Point mutations in a nanobody directed against a plasmid stabilization system protein

The target was the plasmid stabilization system protein of Candidatus Jettenia, with the sequence: MAWTIAFKKDVFKFLDKQDAKVQERIKESLRTLLACLNKGTMPQSEIDIKRLKGKRKGFMRMRIGKIRLLFKIETSLQKVTIYAINGFVAQSRINI

The starting binder, a nanobody numbered sequentially along its chain, was: QVQLVESGGGLVQAGGSLRLSCAVSGRTLSAYLYGWFRQAPGKEREFVATIYKSGRFKLYADSVKGRFTISRDTAKNMVFLQMNSLKIEDTALYYCAVDSNDEEAILFSGGPGDYWGQGTQVTVSS

A model of the two together, with the target as the first chain:
């Protein structure tokens, strides 16, 4: 029904330790992404999103000022999974 | 394996306040996110608020931001929802929920969590 956002646990633990300003900027960008996905659109003008190539094919990167999120969109599950923030990567050892 | 019991609901006039409580018991070591959801008659369950186990990270639905406050007492294993400036449209059955996924922290955005209680009714009258 509705899209969900998941964080790899280690990445969320890292997010939780960031100051409130960083957390708010990430929340607002993710709210915007979810709103667009729930409408069946991509936030091309609202959010700086890029599909990655090569070894990271299937991943996307979102830029929020100096903050960078690495994520995947799984349309069949209506799920967005956040794998990294500013280079911090989950213990799954995905090299980005 | 996780049990959740909500309380504190009731009838209140618009503009009033209520505080909901959720007692969490059972195997809680894997619980990372705690949340509140609500369901009005004839509507889908909707996300209200979530809190990370540390008590620092919090997220609110736009419809309640500024009026509701989620909090947690880790020693007593309790989650709270302070609801201020209540509106008629806040009338719903309110559920406490826990995300118990060991690999991912899932933000509640409209679906049930892994564990959730029976709910407590909040009715806001004019």
């Amino acid at each position: 029904m509705a899209w969900t956002i998941a964080f790899k646990k280690d990445v969320f633990k890292f997010l939780d330790k960031q100051d409130a300003k960083v957390q708010e900027r990430i929340k607002e960008s993710l709210r915007t992404l979810l709103a667009c996905l729930n409408k069946g659109t991509m936030p091309q003008s609202e959010i700086d999103i890029k599909r990655l190539k090569g070894k990271r094919k299937g991943f996307m990167r979102m830029r929020i000022g100096k903050i960078r999120l690495l994520f995947k969109i799984e349309t069949s599950l209506q799920k967005v999974t956040i794998y990294a923030i500013n280079g911090f990567v989950a213990q799954s050892r995905i090299n980005i | 394996q996780v049990q959740l019991v909500e309380s504190g609901g009731g009838l209140v006039q618009a503009g009033g306040s209520l505080r909901l409580s959720c007692a969490v018991s059972g195997r809680t070591l894997s619980a990372y996110l705690y949340g509140w959801f609500r369901q009005a008659p004839g509507k889908e369950r909707e996300f209200v608020a979530t809190i990370y186990k540390s008590g620092r990270f919090k997220l609110y639905a736009d419809s309640v931001k500024g009026r509701f406050t989620i909090s947690r007492d880790t020693a007593k294993n309790m989650v709270f929802l302070q609801m201020n400036s209540l509106k008629i449209e806040d009338t719903a059955l309110y559920y406490c929920a826990v995300d118990s996924n060991d690999e991912e922290a899932i933000l509640f955005s409209g679906g049930p969590g892994d564990y959730w209680g029976q709910g407590t009714q909040v009715t806001v009258s004019s």

All structures and changes in binding described here were predicted by computation, and none was measured in the laboratory.

The first mutant carried isoleucine in place of Leu59 in the binder's CDR2 and, in short, was predicted to bind worse than its parent, the starting design. Leucine had rested against target Lys27, whereas isoleucine only grazed that residue and target Arg31. Branching closer to the backbone probably suited this surface less well.

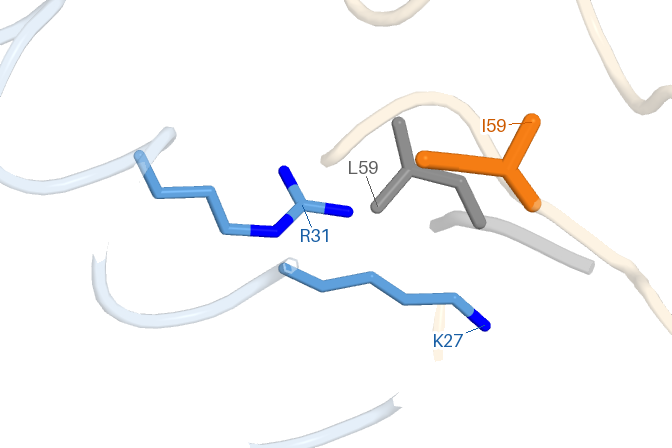
Isoleucine (orange) in place of binder Leu59 (gray), with target Lys27 and Arg31 in blue. These views use one predicted model apiece and draw its polar contacts as dashes; the discussion ignores those that don't recur across predictions.

For leucine in place of Tyr52 in CDR2, the computed verdict was a severely impaired binder. The tyrosine had lain against target Phe12 and Asp16. The mutant could not be placed reliably on the target, so the value of that packing could only be inferred.

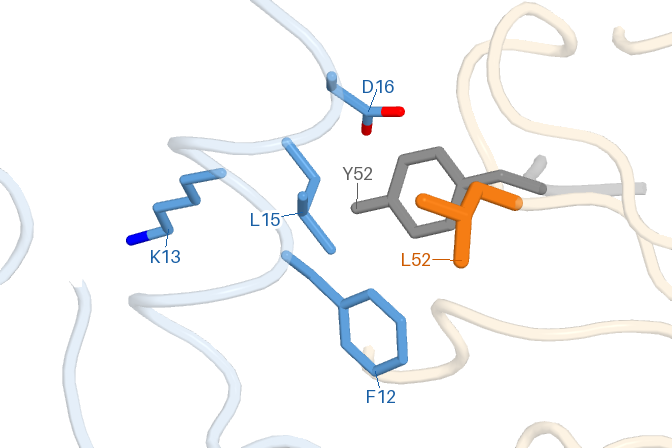
Leucine in place of binder Tyr52, with target Phe12, Lys13, Leu15 and Asp16.

When glutamate was introduced in place of Asp102 in CDR3, predicted binding hardly changed. Both acidic side chains made only glancing contact with target Lys9, so the extra length apparently offered nothing. Aspartate was retained.

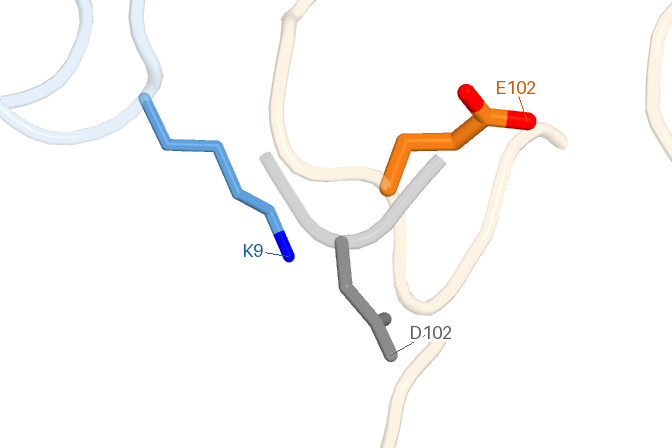
Glutamate in place of binder Asp102, with target Lys9.

The sequence containing leucine in place of Glu104 in CDR3 was modelled to bind more loosely. Glutamate had packed against target Ala6 and formed salt bridges with target Lys8 and Lys79. Leucine lay against the target's Ala6, Lys8 and Thr81 but could not pair with a charge, which probably explained the decline. The hydrogen bond from the backbone of binder Tyr60 to target Arg31 also disappeared.

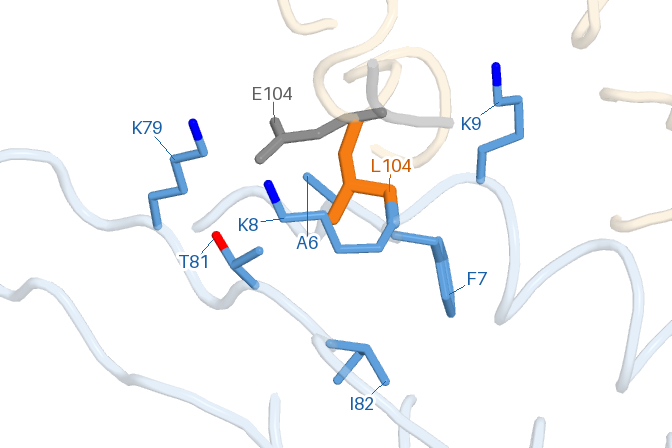
Leucine in place of binder Glu104, with target residues including Ala6, Lys8, Lys79 and Thr81.

Methionine in place of Phe57 in CDR2 greatly hindered predicted binding. Like phenylalanine, it contacted target Phe12, Leu15 and Lys27 and bonded through its backbone to target Asp16, and it also reached target Gln23. The contacts alone did not explain the loss, although a rigid ring may have filled this site better than a flexible chain.

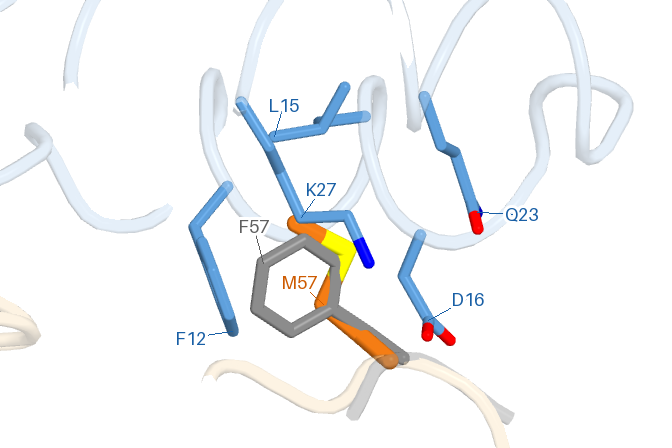
Methionine in place of binder Phe57, with target Phe12, Leu15, Asp16, Gln23 and Lys27.

Placing methionine at Leu107 in CDR3 reduced the expected affinity. Both residues paired with the backbone of target Ile5 and sat against target Phe7 and Phe12. With these contacts preserved, the difference may have lain in how closely each side chain fitted the rings.

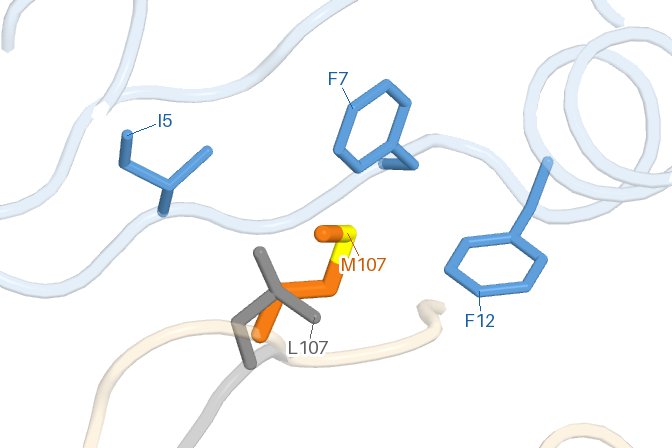
Methionine in place of binder Leu107, with target Ile5, Phe7 and Phe12.

Histidine in place of binder Tyr52, put briefly, gave far worse predicted binding. As with leucine, no dependable model of the complex emerged. A smaller, more polar ring was apparently no substitute for tyrosine against target Phe12 and Asp16.

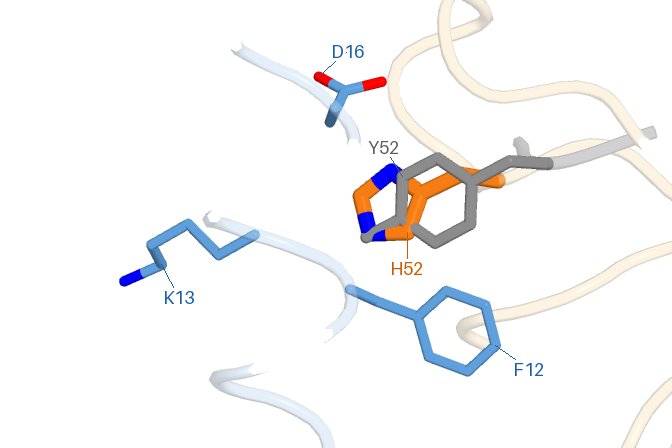
Histidine in place of binder Tyr52, with target Phe12, Lys13 and Asp16.

The mutant with valine in place of binder Leu107 was computed to be an impaired binder. Contacts with target Ile5, Phe7 and Phe12 persisted, but binder Tyr60 lost its bond to target Arg31, and binder Glu104 its salt bridge to target Lys8. Since a shorter and a longer side chain both fell behind, leucine's particular shape seemed to matter.

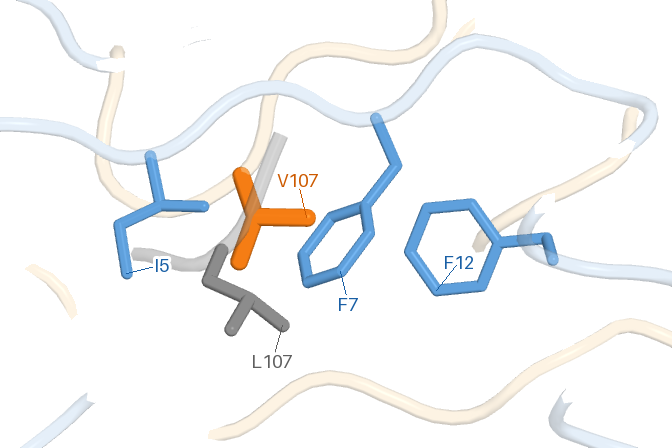
Valine in place of binder Leu107, with target Ile5, Phe7 and Phe12.

When asparagine was introduced in place of Tyr32 in CDR1, the prediction was a large improvement. Tyrosine had simply leaned on target Lys9, whereas the compact amide also hydrogen-bonded to it. Elsewhere, binder Ile106 settled against target Thr4 and Ala6. Together these gains appeared to outweigh the loss of the salt bridge from binder Glu104 to target Lys8 and the approach of binder Lys53 to the similarly charged target Lys9. This mutant became the parent.

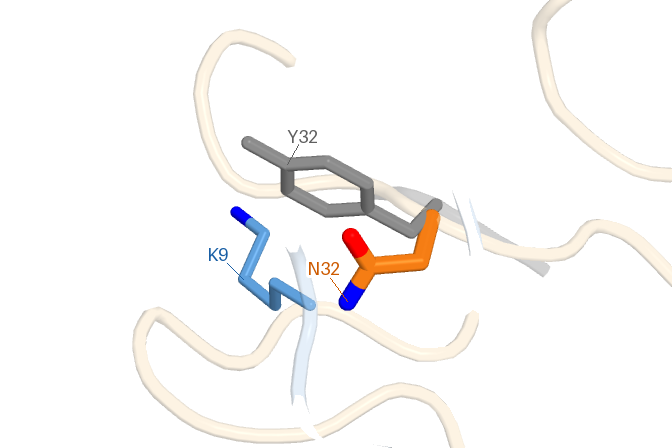
Asparagine in place of binder Tyr32, with target Lys9.

The sequence with glutamine in place of Asn101 in CDR3 was predicted to bind much more loosely than the new parent. The asparagine backbone had hydrogen-bonded to target Lys9, but glutamine held no stable contact. Binder Asn32 also lost its bond to that lysine, and binder Ile106 its packing, suggesting that the longer side chain disturbed the loop.

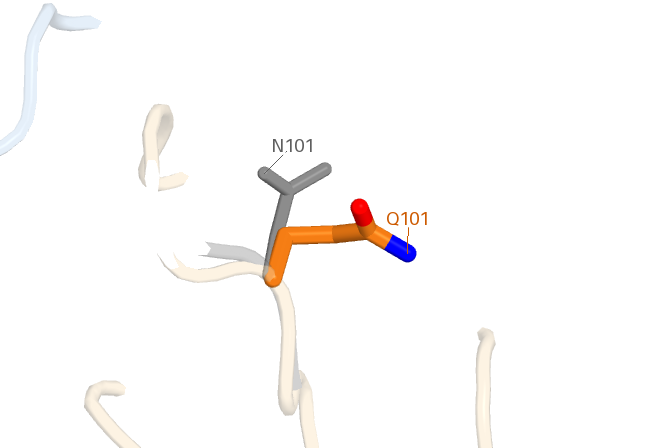
Glutamine in place of binder Asn101.

Aspartate in place of Glu103 in CDR3 was roughly neutral for predicted binding and was not adopted. Either residue bonded to target Lys9 backbone to backbone, which presumably made side-chain length unimportant. The hydrogen bond from binder Asn32 to that lysine vanished without evident cost, so it was unlikely to be the whole reason for the benefit of Asn32.

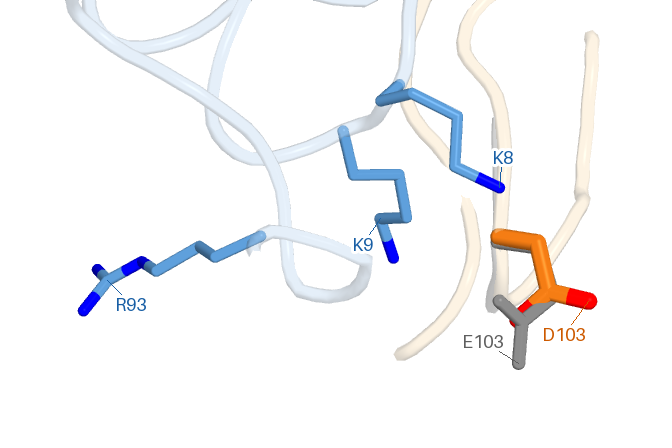
Aspartate in place of binder Glu103, with target Lys8, Lys9 and Arg93.

Threonine in place of Lys58 in CDR2 left the expected affinity about the same. The hydrogen bond to target Lys27 came from the binder's backbone and survived the mutation, so the positive charge seemed dispensable. The parent kept its lysine.

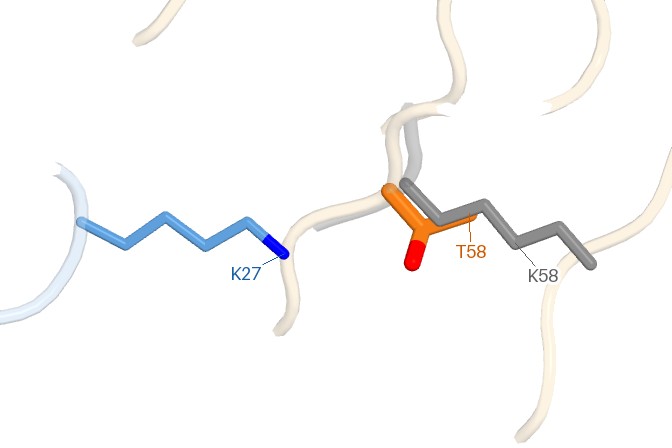
Threonine in place of binder Lys58, with target Lys27.

For tyrosine in place of Ile106 in CDR3, the short answer was better predicted binding. Tyrosine preserved the packing against target Thr4 and Ala6 and extended to target Lys79, which it both touched and hydrogen-bonded. A ring with a polar tip plausibly suited this stretch of strand and its neighbouring lysine, although binder Phe108 lost contact with target Ile5. The mutation was carried forward alongside Asn32.

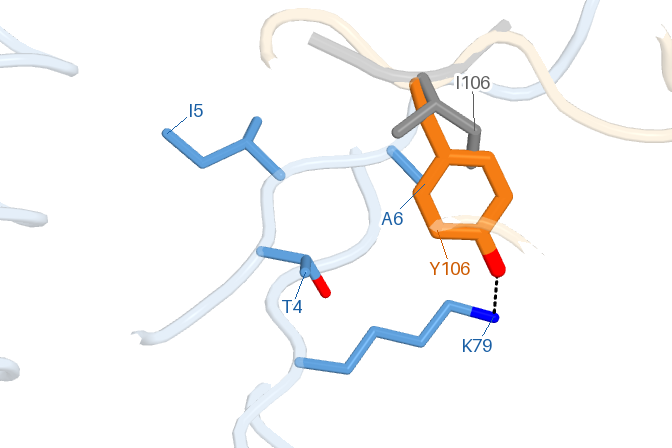
Tyrosine in place of binder Ile106, with target Thr4, Ile5, Ala6 and Lys79.

With alanine in place of Ser109 in CDR3, the computed verdict was an equivalent binder, and the parent stood. Both residues merely brushed target Thr4, consistent with a peripheral position. Packing of binder Phe57 against target Asp16 and of binder Leu107 against target Phe7 lapsed with no clear penalty.

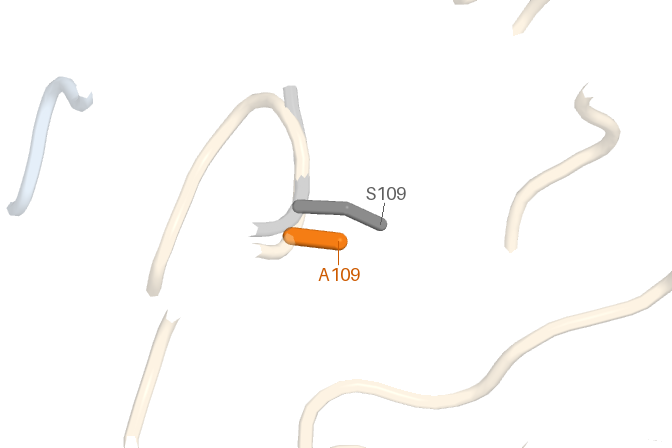
Alanine in place of binder Ser109.

When tryptophan was put in place of binder Lys58, predicted binding fell sharply. The backbone bond to target Lys27 remained, but binder Phe57 left target Phe12, binder Arg56 made new hydrogen bonds, and binder Asn32 lost its bond to target Lys9. The bulky indole may have shifted CDR2 away from its favoured packing.

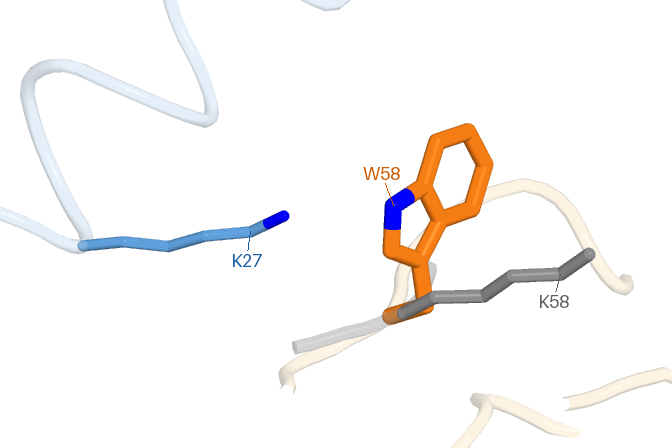
Tryptophan in place of binder Lys58, with target Lys27.

The sequence containing valine in place of binder Lys58 was modelled to bind less tightly. The backbone bond again persisted, while binder Phe57 lost its packing against target Asp16 and binder Phe108 regained target Ile5. These shifts gave no clear explanation. Because the similarly shaped threonine had been tolerated in the previous parent, the position may have preferred a polar side chain.

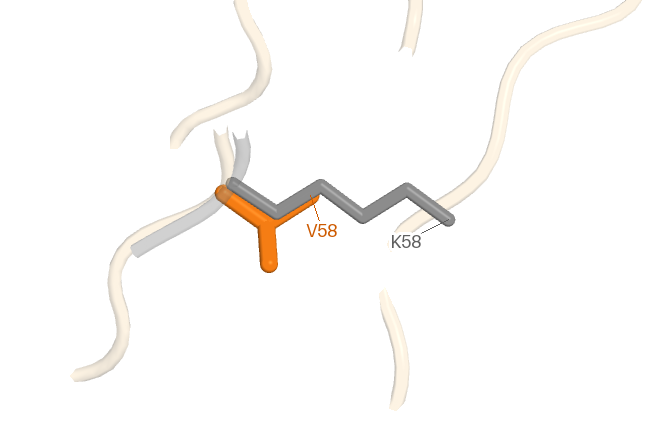
Valine in place of binder Lys58.

The best design overall combined asparagine in place of Tyr32 with tyrosine in place of Ile106. It was predicted to bind far better than the starting nanobody, through a confidently modelled interface, and its sequence was: QVQLVESGGGLVQAGGSLRLSCAVSGRTLSANLYGWFRQAPGKEREFVATIYKSGRFKLYADSVKGRFTISRDTAKNMVFLQMNSLKIEDTALYYCAVDSNDEEAYLFSGGPGDYWGQGTQVTVSS

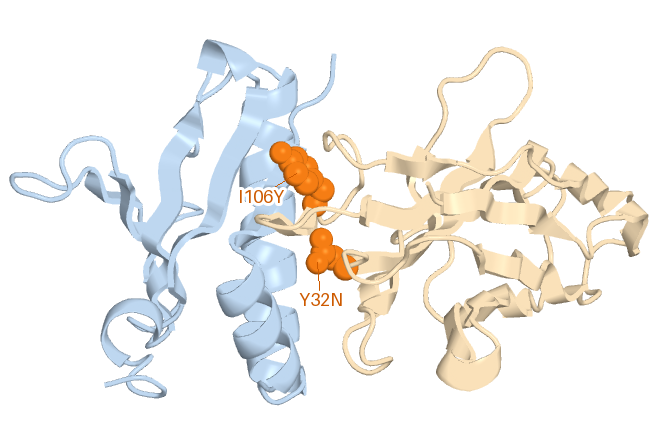
The final complex, with the target in pale blue, the binder in pale orange, and binder Asn32 and Tyr106 as orange spheres.

Against the target's helical surface, the predictions favoured the binder's aromatic Tyr52 and Phe57 beside target Phe12 and Asp16, and Leu59 beside target Lys27. Binder Ser54 and Arg56, which were not varied, supplied polar partners for target Asp16. Near target Lys9, asparagine was preferred at binder positions 32 and 101. Along the target's strands, CDR3 paired through the backbones of Ala105 and Leu107, with leucine the best tested fit to target Phe7 and Phe12, while an acidic Glu104 and a hydrogen-bonding Tyr106 engaged target Lys79. Conservative mutations at binder positions 102, 103 and 109 made little difference. The predictions argued against giving up the large rings at binder positions 52 and 57, reshaping the leucines at 59 and 107, lengthening Asn101, and placing hydrophobic side chains at 58 or 104.